A tryptophan on a strand of the target, a cupin domain-containing protein from Candidatus Kryptonia, is the most distinctive residue of this site. The binder is a nanobody, and each chain is numbered sequentially, without an antibody numbering scheme. All structures and binding changes here are computed rather than measured, reflecting how a structure prediction model rates each variant's interface.

Target sequence: MKLTRWDKSYKPDVEELKNILRSEGMTPYIWMDEPGTYYGNHSHAFDEVRWVVSGKMRYGVNNEEFVLGPGDRLDLPAGTIHWARVEGDEPVVYLCASK

Starting nanobody: QVQLVESGGGLVQAGGSLRLSCAVSGRTSSIVAMGWFRQAPGKEREFVATIFTRIGLSLYADSVKGRFTISRDTAKNMVFLQMNSLKIEDTALYYCAVAERSGSLPVESSSYYKYWGQGTQVTVSS

The binder's CDR3 runs beside the target strand holding Tyr29, Ile30, Trp31 and Met32, while CDR2 covers the target's Val14, Pro91 and Val93. Each design is compared with the parent sequence, the best so far, and every edit is to the binder.

What comes of valine in place of Phe52, alanine in place of Arg54 and isoleucine in place of Val107? Predicted affinity is lower. In CDR2, the smaller residue 52 keeps the target's Met32 but loses Val93, and alanine cannot retain the salt bridge to the target's Glu34. The binder's Glu108 also leaves the target's Tyr29. Any of these losses could matter.

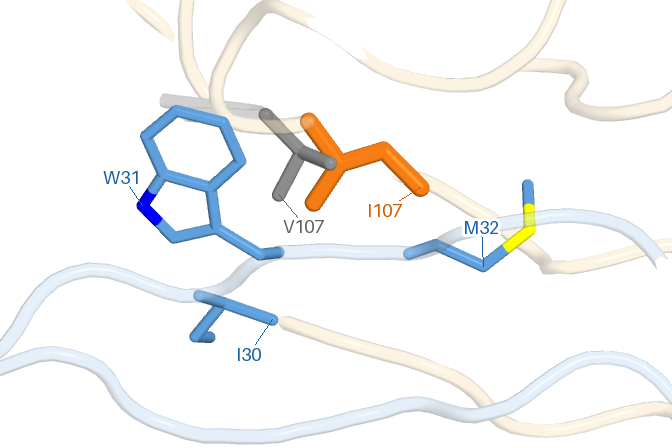
Isoleucine in place of Val107 by the target's Ile30, Trp31 and Met32, with the old side chain gray, the new one orange and target residues blue. Here and below, any dashes link polar atoms that lie close in one sampled model; the text follows the consensus of the predictions, so the two can differ.

How does leucine in place of Ala33 fare with isoleucine in place of Val107? The design ranks far worse. Residue 33, in CDR1, has no steady target contact either way, and Ile107 keeps valine's backbone hydrogen bond to the target's Ile30. The binder's Glu108 trades the target's Tyr29 for a salt bridge with Lys18, and CDR2's Ile55 loses the target's Pro91, suggesting a shifted fit.

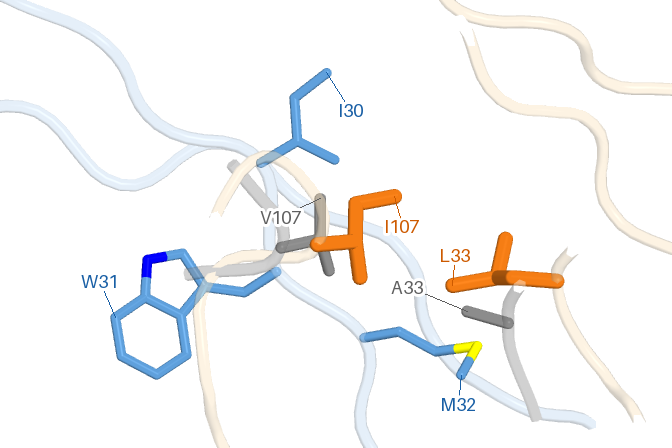
Isoleucine in place of Val107 and leucine in place of Ala33, with the target's Ile30, Trp31 and Met32.

What about serine in place of Arg54, glycine in place of Ala99 and serine in place of Leu105? Predicted affinity is about the same. Both CDR3 positions have little or no target contact before or after. Ser54 gives up the salt bridge to the target's Glu34, so that charge pair appears dispensable, at least in this combination.

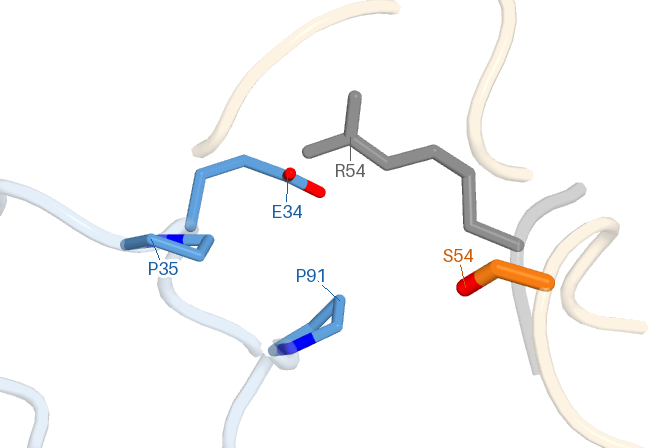
Serine in place of Arg54 near the target's Glu34, Pro35 and Pro91.

What happens in CDR3 with leucine in place of Ser102, phenylalanine in place of Ser104 and isoleucine in place of Pro106? These edits are expected to hurt greatly. In the parent sequence, Ser102 rests on the target's Asp33, Ser104 grazes Trp31, and Pro106 lies against Tyr29 and Trp31. The variant cannot be placed reliably, perhaps because greasy bulk suits the polar surface around Asp33 poorly.

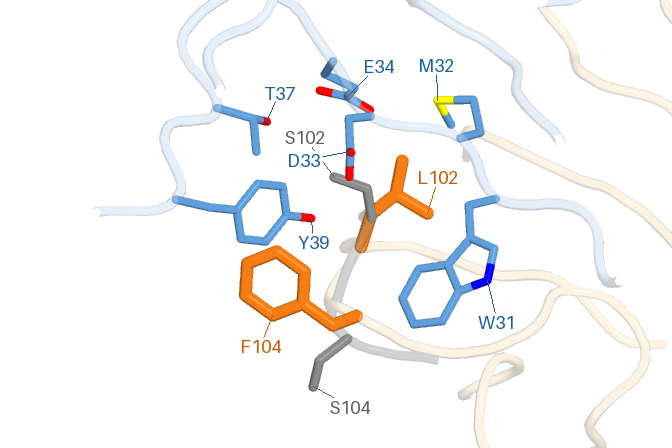
Leucine in place of Ser102 and phenylalanine in place of Ser104, overlaid on the earlier pose near the target's Trp31, Asp33 and Tyr39.

How does a design rank with tyrosine in place of Leu57, arginine in place of Glu100 and histidine in place of Val107? It ranks far worse, and its pose is uncertain. Glu100 has no steady contact to lose, but Leu57 and Val107 sit on the target's Val93 and Ile30. Larger, more polar rings may fit those aliphatic surfaces badly.

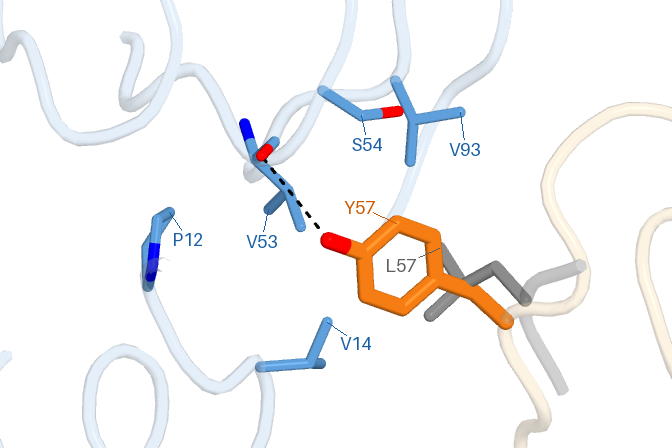
Tyrosine in place of Leu57 near the target's Val14, Ser54 and Val93.

What does aspartate in place of Leu57 do alone? Predicted affinity is much lower, again without a trustworthy pose. Leucine offers a hydrophobic partner to the target's Val93. A carboxylate there would probably shed water with no positive charge to compensate.

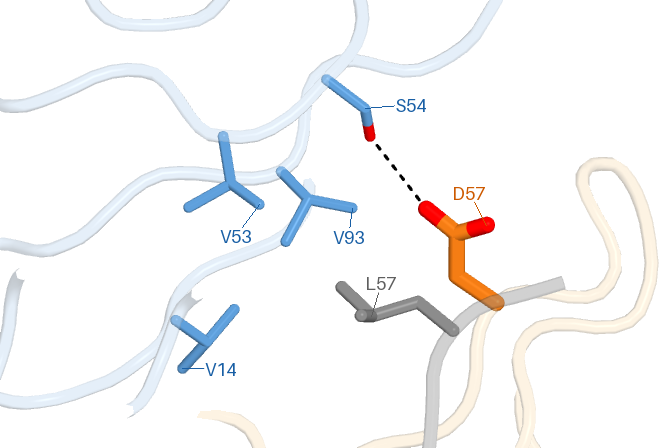
Aspartate in place of Leu57 near the target's Val14, Ser54 and Val93.

And glutamine in place of Leu105? This edit is expected to help, and the design becomes the parent sequence. Both side chains only brush the target's Trp31, so their own contacts do not explain the gain. Nearby, the binder's Gly103 gains a backbone hydrogen bond to the target's Tyr39, which may reflect a subtle resettling of CDR3.

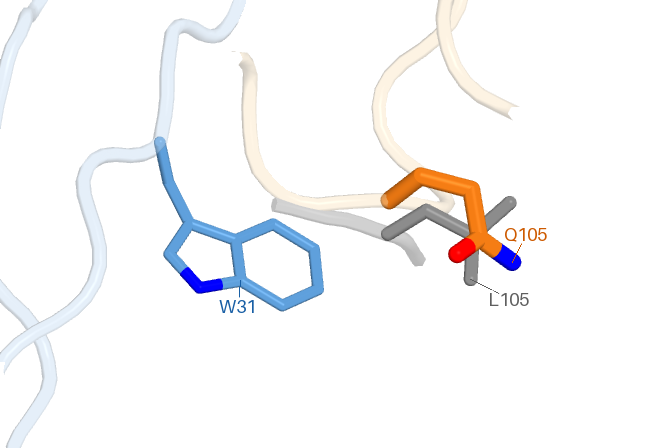
Glutamine in place of Leu105 beside the target's Trp31.

What follows from serine in place of Gly103, isoleucine in place of Gln105 and isoleucine in place of Val107? The design ranks far worse. Residue 103 loses its hydrogen bond to the target's Tyr39, while residue 105 still only skims Trp31. Ile107 holds the target's Ile30 but lacks the packing on Trp31 that valine now makes, and the binder's Glu108 leaves Tyr29.

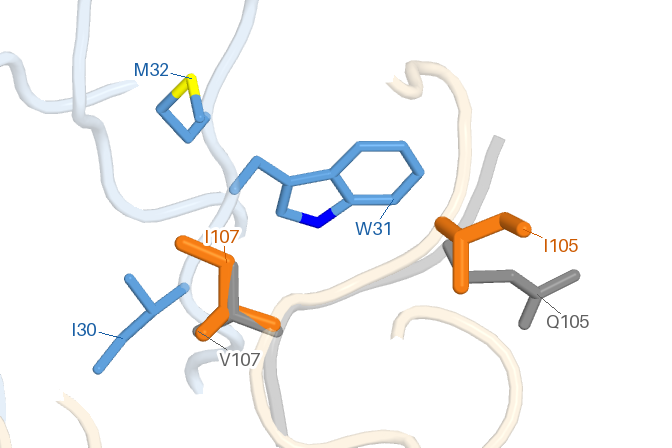
Isoleucine in place of both Val107 and Gln105, with the target's Ile30, Trp31 and Met32.

How do valine in place of Ile55, valine in place of Gln105 and asparagine in place of Lys114 fare together? Predicted affinity barely moves. Residue 55 swaps the target's Pro91 for Val93, and the other two remain marginal to the interface. In the framework, Lys65 gains a salt bridge to the target's Glu15 as Asp62 loses one to Lys18, so the exchanges may cancel.

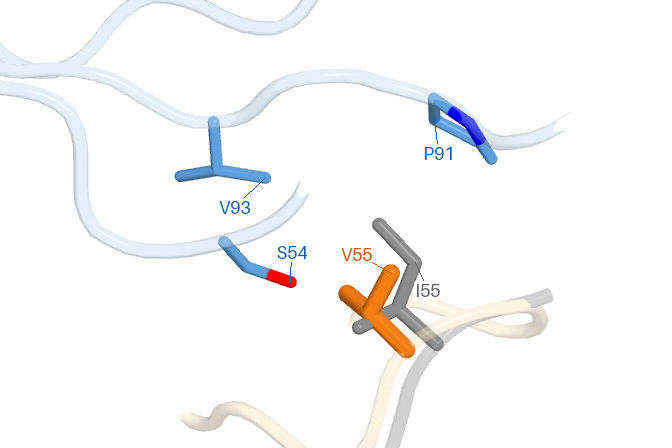
Valine in place of Ile55 near the target's Ser54, Pro91 and Val93.

What about serine in place of Gly103 by itself? It ranks about level with the parent sequence. The hydrogen bond to the target's Tyr39 gives way to faint contact with Trp31 and Asp33, suggesting that this bond is not essential.

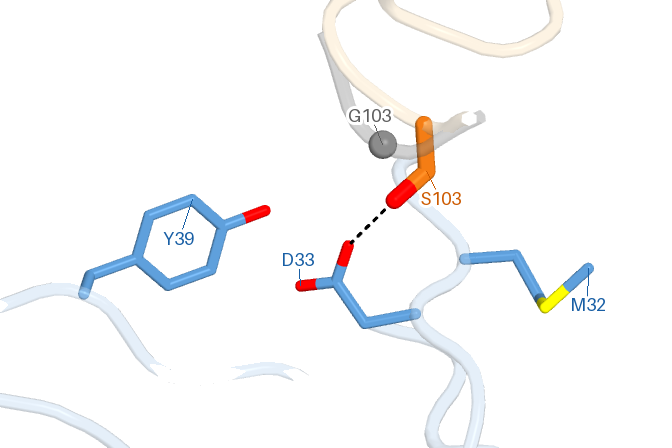
Serine in place of Gly103 near the target's Met32, Asp33 and Tyr39.

What is the effect of asparagine in place of Ser30? It is expected to make little difference. Neither polar side chain at this CDR1 position steadily reaches the target. Elsewhere, the binder's Arg101 gains a hydrogen bond to the target's Thr37, and its Asp62 loses the salt bridge to Lys18.

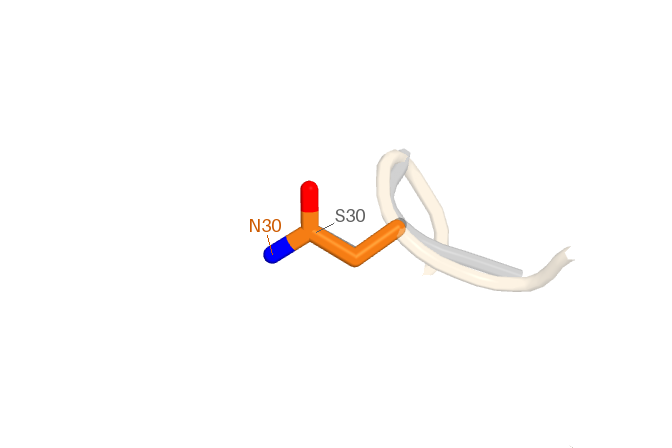
Asparagine in place of Ser30, with no target residue close enough to draw.

What if isoleucine stands in place of both Gln105 and Val107? Predicted affinity is far lower, so the earlier drop with this pair does not require Ser103. Residue 107 again loses the target's Trp31, while the binder's Gly103 and Glu108 lose the target's Tyr39 and Tyr29, respectively. The extra carbon at 107 may disturb a close fit along the strand.

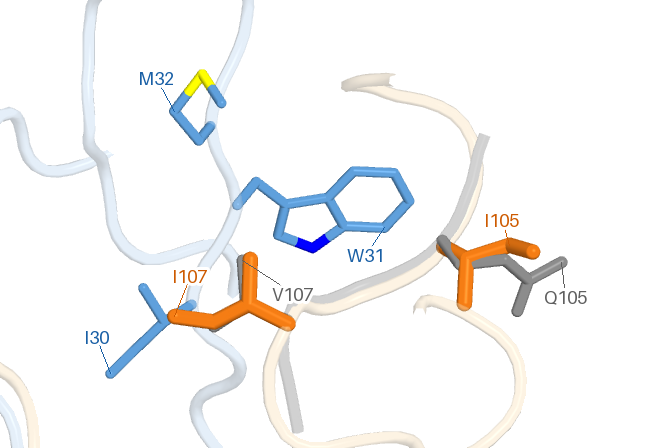
Isoleucine in place of both Val107 and Gln105, beside the target's Ile30, Trp31 and Met32.

What comes of pairing valine in place of Ile55 with serine in place of Gly103? The pair ranks better and is carried into the parent sequence. Val55 touches both Pro91 and Val93 of the target, where isoleucine touched only Pro91, and the binder's Lys65 gains a salt bridge to the target's Glu15. Ser103 gives up the Tyr39 hydrogen bond and is neutral alone, so valine seems to help in its company, perhaps by seating CDR2 more snugly.

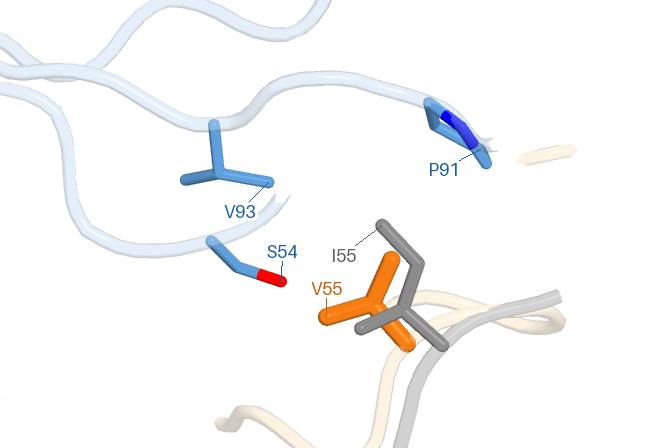
Valine in place of Ile55 by the target's Ser54, Pro91 and Val93.

How about serine in place of Arg54, lysine in place of Pro106 and isoleucine in place of Val107? The combination is expected to hurt badly. The original residues pair with the target's Glu34 and cover Tyr29, Ile30 and Trp31. No dependable pose emerges to show what replaces those contacts, although every design with Ile107 so far has ranked worse.

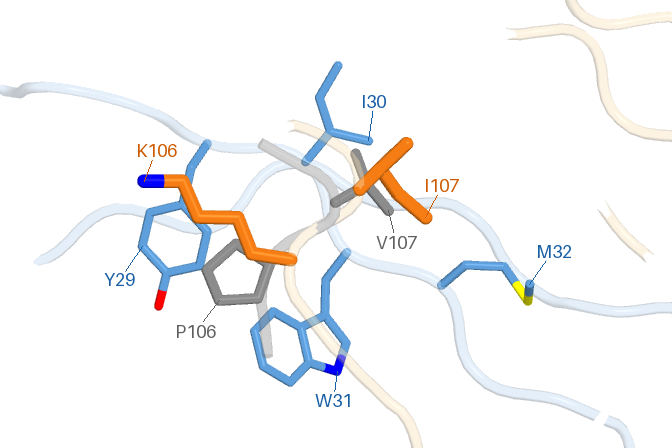
Isoleucine in place of Val107 and lysine in place of Pro106, with the target's Tyr29, Ile30, Trp31 and Met32.

What happens with aspartate in place of Leu59, alanine in place of Gln105 and histidine in place of Tyr112? The design ranks far worse. Both CDR3 positions keep only slight contact. In CDR2, Asp59 gains a salt bridge to the target's Lys18 and retains Ile30, but loses Val14, while the binder's Val55 comes off the target's Pro91 and Val93. New charge pairing apparently cannot repay the lost hydrophobic packing.

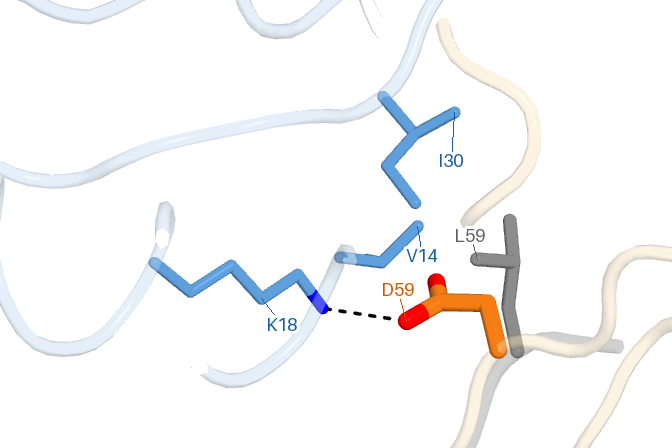
Aspartate in place of Leu59 among the target's Val14, Lys18 and Ile30.

What does isoleucine in place of Gln105 do alone? Predicted affinity is lower. Either residue just grazes the target's Trp31, so the contacts leave this unexplained. The drop is smaller than with Ile107 added on the previous parent sequence, casting further suspicion on that edit.

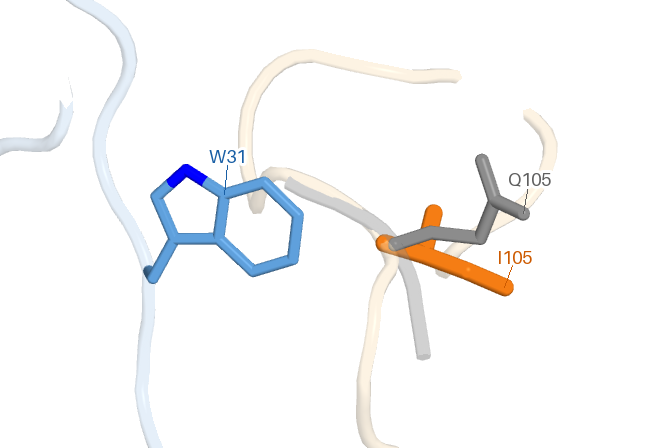
Isoleucine in place of Gln105 beside the target's Trp31.

What results from leucine in place of Ala33, isoleucine in place of Gln105 and lysine in place of Pro106? Predicted affinity is far higher, and all three edits are kept. Leu33 now reaches the target's Met32, Ile105 forms a backbone hydrogen bond with Met32, and Lys106 retains proline's contacts with Tyr29 and Trp31. The binder's Ser103 gains backbone hydrogen bonds to the target's Glu34 and Thr37, and Ser104 bonds to Asp33. The binder's Val32 loses the target's Glu34, and Val55 loses Pro91 and Val93.

Removing proline's ring may free CDR3 to pair further along the target strand. Each edit also appears in a worse-ranking design, however, so the credit belongs to the combination.

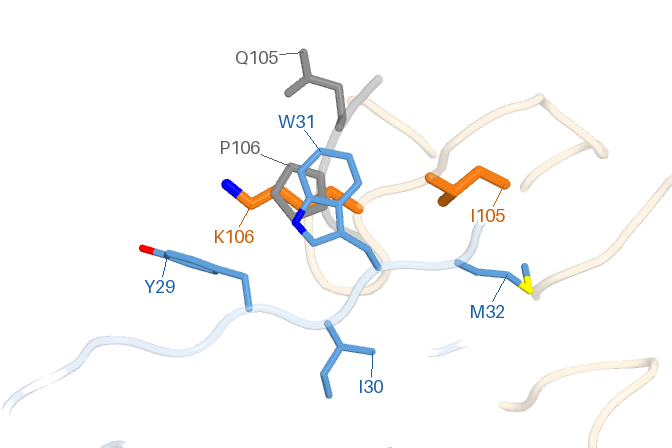
Lysine in place of Pro106 and isoleucine in place of Gln105, along the target's Tyr29, Ile30, Trp31 and Met32.

This design is the best overall. It ranks far better than the start, with a confidently predicted interface, and carries Leu33, Val55, Ser103, Ile105 and Lys106.

Final nanobody: QVQLVESGGGLVQAGGSLRLSCAVSGRTSSIVLMGWFRQAPGKEREFVATIFTRVGLSLYADSVKGRFTISRDTAKNMVFLQMNSLKIEDTALYYCAVAERSSSIKVESSSYYKYWGQGTQVTVSS

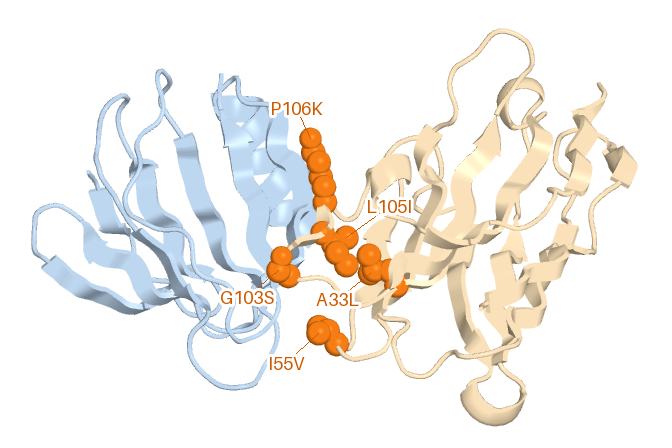
The final complex, with the target pale blue, the binder pale orange and side chains that differ from the start as orange spheres.

The predictions favor a CDR3 that pairs backbone to backbone with the target, joining binder positions 107, 105 and 103 to the target's Ile30, Met32 and Glu34. They favor valine at 107, small polar serines at 103 and 104, and a residue at 106 that can lie against the target's Tyr29 and Trp31. Isoleucine at 105 is favored only together with Leu33 and Lys106.

Around this strand, the favored binder is hydrophobic: Val32, Leu33 and Phe52 meet the target's Met32, and Leu57 and Leu59 cover its Val14. At the rim, the binder's Arg54, Asp62, Lys65 and Glu108 pair with the target's Glu34, Arg22, Glu15 and Lys18, though none is shown to be essential. The clearest thing to avoid is aspartate at 57. On evidence from combined edits, the predictions also disfavor aspartate at 59, anything larger than valine at 107, and bulky hydrophobic residues at 102 and 104.